Researcher: The target is an HTH iclR-type domain-containing protein from Actinomycetes, possibly just one domain of it, and the binder is a nanobody.

Target sequence: MAGNSASPGQSVSGRLLAVLDCFDVAHPALTLTEITTRADLSLSTARRLIGELVAWGGLERLPDGRHFRIGIRLWRVGSQH

Starting nanobody: QVQLVESGGGLVQAGGSLRLSCAASGSISDIVAMGWYRQAPGKQRELVAVISSAGLTLYADSVEGRSTISSDNAKNTVYLQLSSLKPEDTAVYYCNARKLDDSDDVDIDDYWGQGTQVTVSS

Computed backbone of the complex, before any changes:
């Protein structure tokens, strides 16, 4: 359950999870701006966190160049679509 | 802007182990992840493992359980330990670094090393 943020300056792991929590069934793809708003982050912070997640494979940029979605690498590779 | 120097490749018997190293230099402060990809003859380059600057790791299924990616931030170096090697692991292994550019967007520049050959004999 959420709610036990104990440390000033919130850990990088906690902020990475906050970015991922922006995505749900109703919002499967979000822009940088939408993520900053939903996660309550500065642009520079969100930019770096999204970059971490994209580089790791937790998020991926869609072909339109503007939206991100949860990355395929978080799902089992054996699934075909 | 980012230079990547790989080492540790070579010829090894099946069942053996290797440790690949990749040292990054240059403009490295905005690197957000480093990793290893490999390409066998006639195949596409594929992910082997990635480690983010925050320490998150991801492994390809083909090497999960047989590989460990780690970093030494003091040396700006990433390691890939491969064990229980199979002939199917024969490939050129490339180090990759992903760096945020200077834009106001999430644009990531990829940097690649020259590659190091790993050959696993049966």
């Amino acid at each position: 359950m959420a709610g036990n943020s104990a440390s000033p300056g919130q850990s990088v792991s906690g902020r990475l999870l906050a970015v991922l929590d922006c995505f749900d069934v109703a919002h499967p793809a979000l822009t940088l701006t939408e993520i900053t708003t939903r996660a309550d982050l500065s642009l520079s912070t969100a930019r770096r966190l999204i970059g971490e997640l994209v580089a790791w494979g937790g998020l991926e940029r869609l072909p339109d160049g503007r939206h991100f979605r949860i990355g395929i690498r978080l799902w089992r590779v054996g699934s075909q679509h | 802007q980012v230079q990547l120097v790989e080492s540790g490749g070579g010829l090894v018997q099946a069942g053996g182990s290797l440790r690949l190293s990749c040292a990054a230099s240059g403009s490295i402060s905005d690197i957000v992840a480093m990793g290893w990809y490999r390409q066998a003859p006639g195949k596409q380059r594929e992910l082997v493992a990635v480690i983010s600057s925050a320490g998150l790791t991801l492994y390809a299924d083909s090497v999960e359980g047989r590989s460990t990616i780690s970093s030494d931030n003091a040396k700006n170096t990433v390691y890939l330990q491969l064990s229980s090697l199979k002939p199917e692991d024969t490939a050129v292994y490339y180090c990759n670094a992903r760096k945020l550019d200077d834009s106001d967007d999430v644009d990531i520049d990829d940097y690649w090393g020259q590659g190091t050959q790993v050959t696993v004999s049966s």

What does the site look like?

Modeller: It is mostly helical, centred on the target's stretch from R47 to W56, with R61 and F68 on strands and R73 in a loop. Numbering runs sequentially along each chain, without an antibody scheme. The complexes are models, so every outcome is a prediction rather than a measurement.

Researcher: With the starting design as the baseline, what does V106W in CDR3 do?

Modeller: It ranks lower. The binder's V106 nestles among the target's L32, R47, I50 and F68, with a backbone hydrogen bond to R61. The variant has no reliable placement, probably because tryptophan is too big for that pocket.

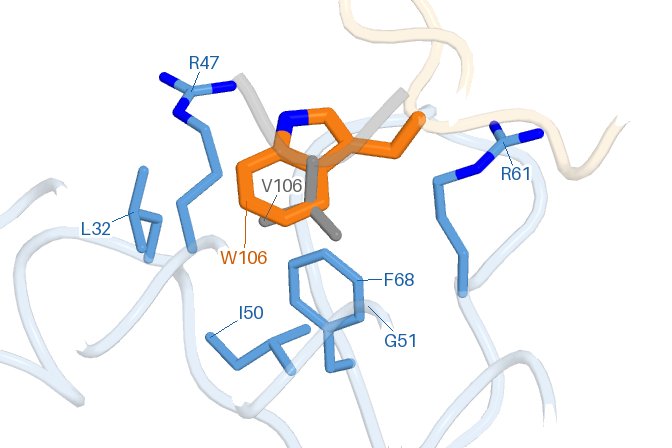
V106W is shown with the target's L32, R47, I50, R61 and F68, with the old side chain gray, the new one orange and target residues blue. Throughout, dashed lines are the polar contacts of just the one model drawn; the text follows the consensus of the predictions, so the two can differ.

Researcher: What about A54V with L58P, in CDR2?

Modeller: This pair also ranks lower. In the baseline, A54 makes a backbone hydrogen bond to the target's E52, and L58 rests on its R73. The variant's position is uncertain. Valine might crowd the contact or proline distort the backbone, but the two can't be separated.

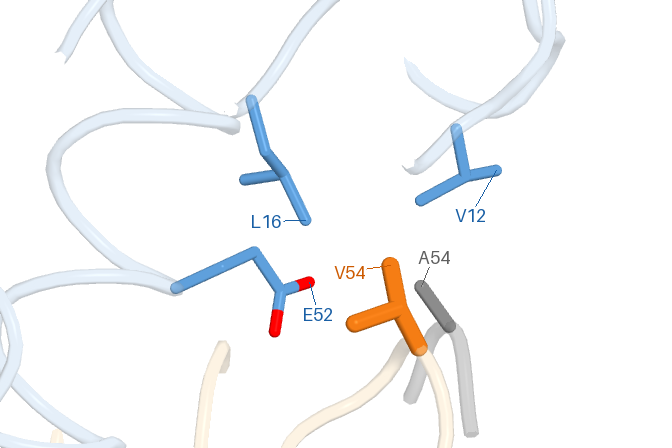
A54V is shown near the target's V12, L16 and E52.

Researcher: And S53Y in CDR2 with L100F in CDR3?

Modeller: The variant ranks below the baseline. S53 hydrogen-bonds to the target's E52, and L100 lies against its R48. With two aromatic rings in their place, no dependable complex emerges, and either could be responsible.

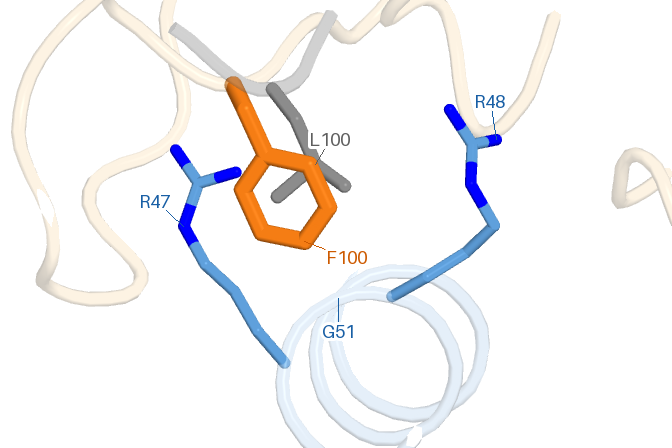
L100F is shown beside the target's R47, R48 and G51.

Researcher: How does V32K in CDR1 fare?

Modeller: It ranks lower. V32 sits against the target's G51 and E52, where glycine lets a compact side chain approach the helix closely. Lysine could in principle pair with E52, but the variant finds no convincing fit, suggesting that a long, charged group suits this spot poorly.

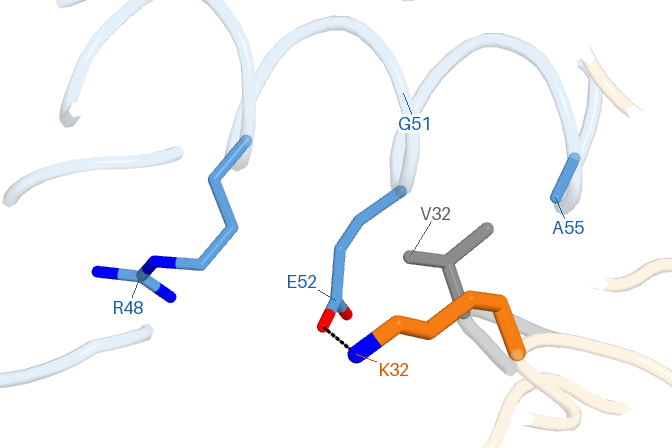
V32K is shown against the target's R48, G51, E52 and A55.

Researcher: What happens with S52I and L58R in CDR2?

Modeller: They rank higher and become the baseline. The binder's S52 only grazes the target's E52 and W56, whereas isoleucine packs against both. Position 58 shifts its contact from the target's R73 to W56. Fuller coverage of that tryptophan may outweigh what is lost: the hydrogen bond from the binder's S53 to E52, and the contacts of its R98 with the target's A55.

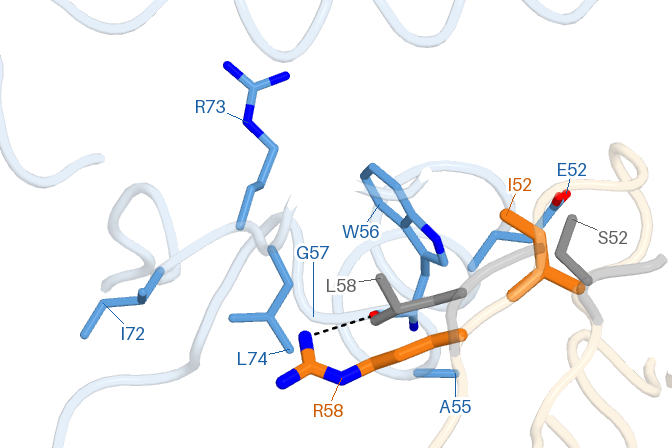
L58R and S52I are shown with the target's E52, W56 and R73.

Researcher: What about A33L in CDR1 with L100D?

Modeller: That ranks far lower. A33 just brushes the target's A55, while L100 now lies against its R47 and R48. The variant can't be placed with confidence. Aspartate complements arginine's charge but gives up leucine's nonpolar surface, and the larger residue at 33 could also interfere.

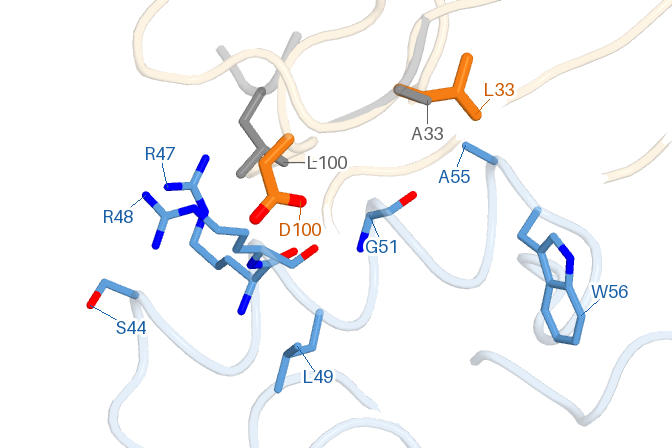
L100D and A33L, laid onto the earlier design's pose, are shown with the target's R47, R48 and A55.

Researcher: And S53R with D107Y in CDR3?

Modeller: The pair ranks higher and is carried forward. S53 has little contact left with the target's E52, but arginine packs against it and adds a backbone hydrogen bond. Position 107 trades a salt bridge to the target's R61 for tyrosine packing, a common way to engage arginine. The binder's I108 also regains contact with the target's G51. Added packing plausibly helps, though neither change can claim the credit alone.

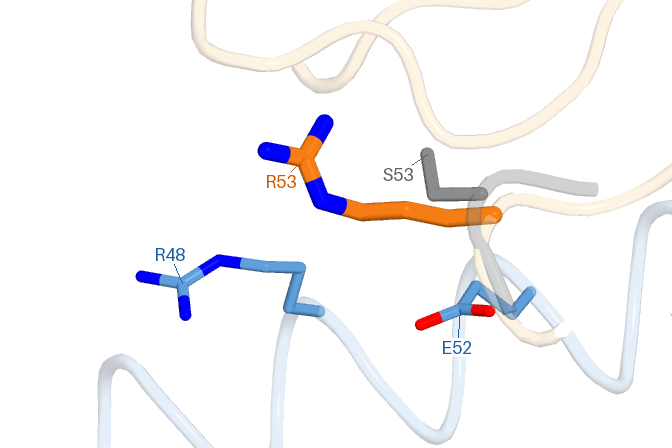
S53R is shown beside the target's R48 and E52.

Researcher: How about L100D with D104W, both in CDR3?

Modeller: The variant ranks far lower. It replaces leucine's packing on the target's R47 and R48 and aspartate's contact with its L43, and leaves no trustworthy structure. Both variants carrying L100D fall steeply, which casts suspicion on it without isolating it.

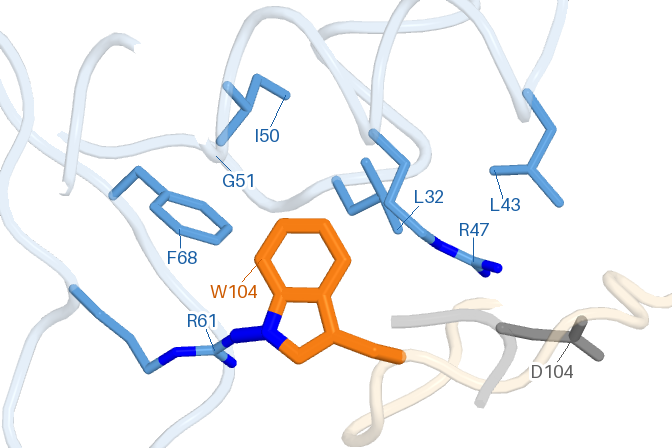
D104W is shown with the target's L32, L43, R47 and R61.

Researcher: What do L56M and T57W do in CDR2?

Modeller: Together they rank lower. The binder's methionine still packs on the target's W56, and position 57 keeps its backbone hydrogen bond to that residue. The larger side chains gain no new partner, and the binder's D104 loses contact with the target's L43. These contacts don't clearly explain the drop.

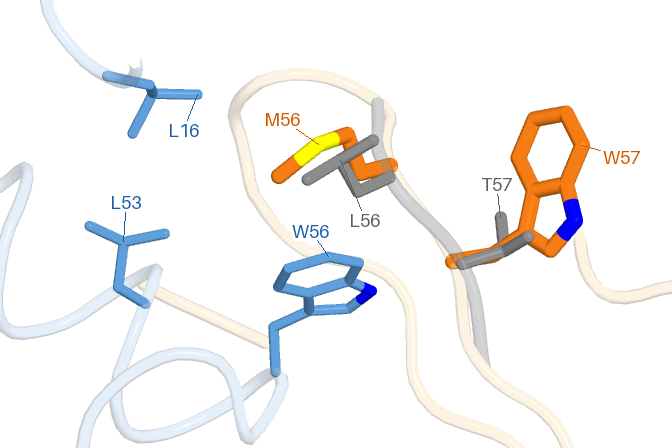
L56M and T57W are shown near the target's L16, L53 and W56.

Researcher: And A54R with L56F?

Modeller: These rank far lower. The binder's A54 touches the target's L16 and bonds to E52 through the backbone. Arginine keeps L16, reaches V12 and forms a salt bridge with E52, but the backbone bond disappears, as do both contacts of the binder's R53 with E52. Phenylalanine still packs on the target's W56. My inference is that extra bulk unsettles CDR2, costing more than the salt bridge returns.

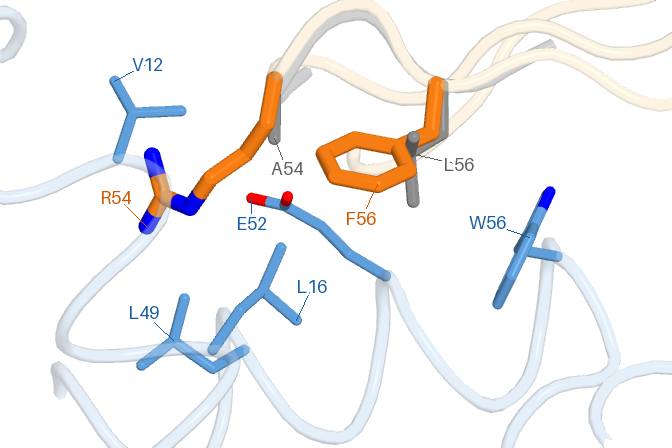
A54R and L56F are shown with the target's V12, L16, E52 and W56.

Researcher: What about R58I alone?

Modeller: It ranks lower. In this baseline the binder's R58 packs on the target's R73. Isoleucine touches both R73 and W56, while the binder's D104 loses the target's L43. Arginine's reach or polar tip may matter, though the contacts don't show why.

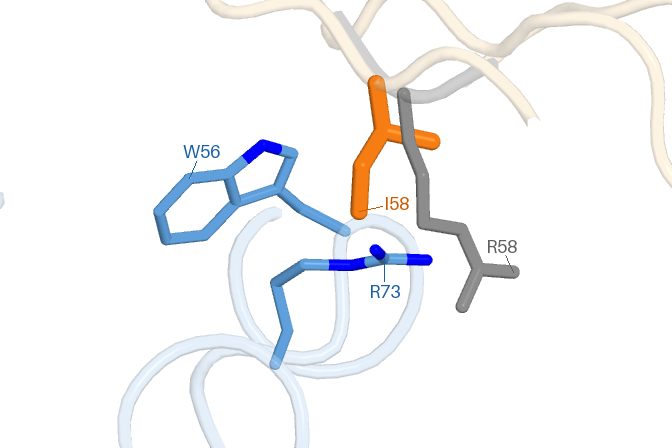
R58I is shown with the target's W56 and R73.

Researcher: And R58L together with D105L in CDR3?

Modeller: That combination ranks far below the baseline. Leucine at 58 keeps contact with the target's R73. D105, however, has a salt bridge to the target's R61 and a backbone hydrogen bond to its R47, and leucine offers only a backbone bond to R61. The binder's D101 also loses its salt bridge to R47, and D104 its contact with L43. Losing those charge pairs is a likely cause, though R58L may contribute.

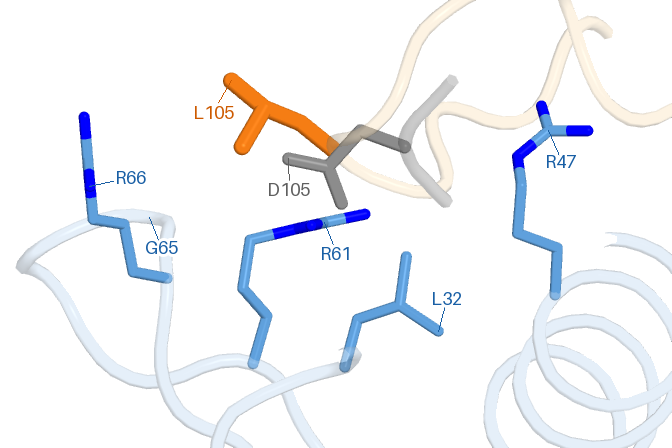
D105L is shown with the target's L32, R47 and R61.

Researcher: How do L56N and T57Q compare?

Modeller: They rank about level, and the baseline stays. Asparagine still packs on the target's W56, and glutamine keeps the backbone hydrogen bond, which needs no particular side chain. The binder's D104 loses the target's L43 here too, so that loss alone is a poor explanation for the earlier drops.

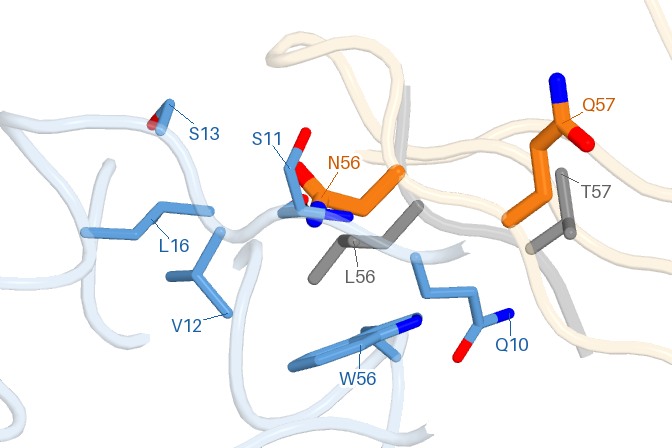
L56N and T57Q are shown near the target's V12, L16 and W56.

Researcher: What about L100M with D105E?

Modeller: They rank far lower, and the complex is too uncertain to read. Methionine stays nonpolar and glutamate stays acidic, so L100's fit against the target's R47 and R48, or D105's pairing with its R61, may depend on exact shape and length.

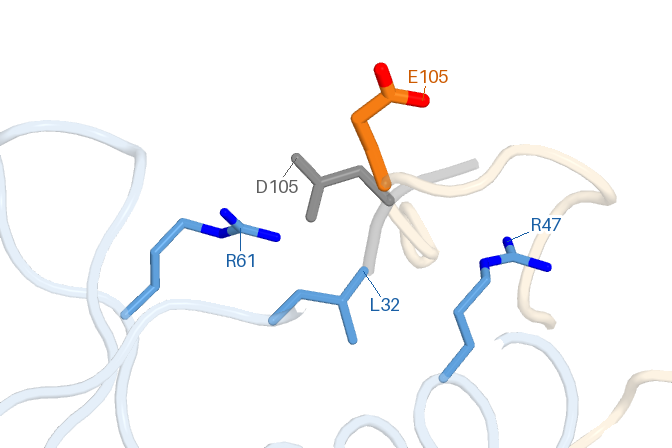
D105E, laid onto the earlier design's pose, is shown with the target's L32, R47 and R61.

Researcher: And V32T?

Modeller: It too ranks far lower, with no credible placement. The binder's V32 now contacts the target's R48, G51 and E52. Threonine is nearly the same shape but swaps a methyl for a hydroxyl. Taken with V32K, this suggests the spot disfavors polar groups.

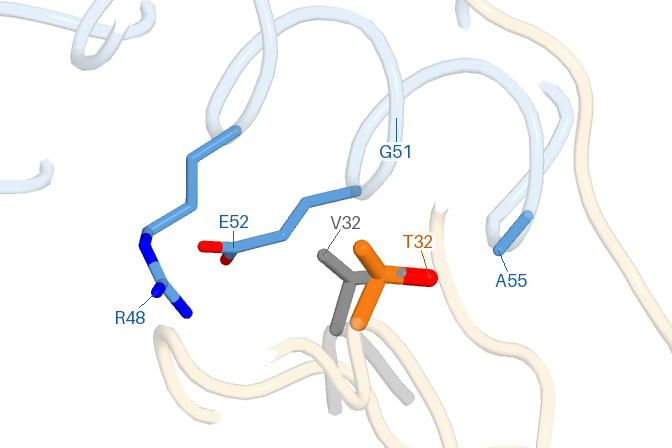
V32T is shown against the target's R48, G51, E52 and A55.

Researcher: What does I108L in CDR3 do?

Modeller: It ranks higher and becomes the baseline. Isoleucine packs on the target's G51 and V54, and leucine on G51 only. The contacts don't explain the gain, although leucine's different branching may sit more comfortably against the helix.

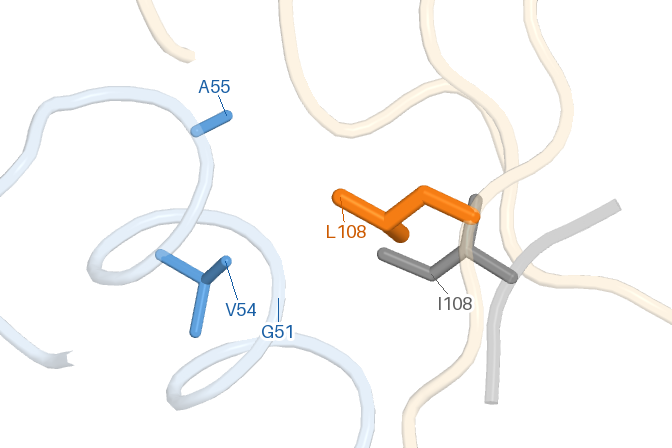
I108L is shown with the target's G51, V54 and A55.

Researcher: Which design is best overall?

Modeller: The one carrying S52I, S53R, L58R, D107Y and I108L. It ranks far higher than the start, and its predicted interface is confident.

Final nanobody: QVQLVESGGGLVQAGGSLRLSCAASGSISDIVAMGWYRQAPGKQRELVAVIIRAGLTRYADSVEGRSTISSDNAKNTVYLQLSSLKPEDTAVYYCNARKLDDSDDVYLDDYWGQGTQVTVSS

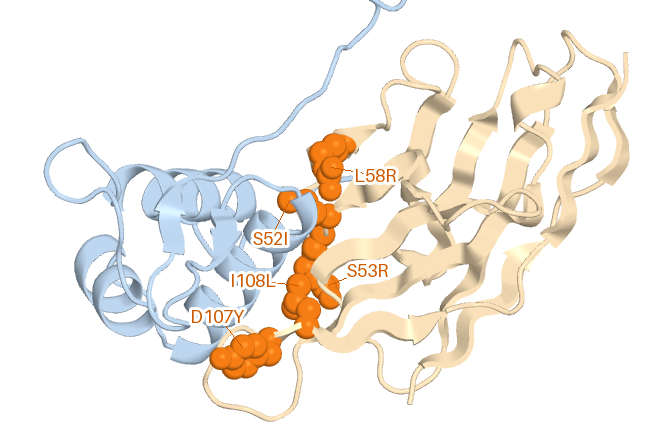
The whole final complex is shown with the target pale blue, the binder pale orange and the side chains that differ from the start as orange spheres.

Researcher: So what does this target want from a binder?

Modeller: The predictions favor compact nonpolar side chains along its central helix: the binder's V32 and L108 over the target's G51, L100 against R47 and R48, and V106 in the pocket lined by L32, I50 and F68. They also favor keeping the binder's D101 and D105 paired with the target's R47 and R61, with Y107 lying against R61.

In CDR2, they favor I52, R53 and a small A54 around the target's E52, even though R53 sits near the like-charged R48 of the target. The binder's I52, L56 and R58 cover the target's W56, and in the final model R58 also hydrogen-bonds to its backbone. Binder positions 56 and 57 tolerate asparagine and glutamine together.

They disfavor lysine or threonine at binder position 32, tryptophan at 106 and isoleucine at 58. Enlarging 54 or replacing L100 or D105 also looks risky, though that evidence comes only from paired changes.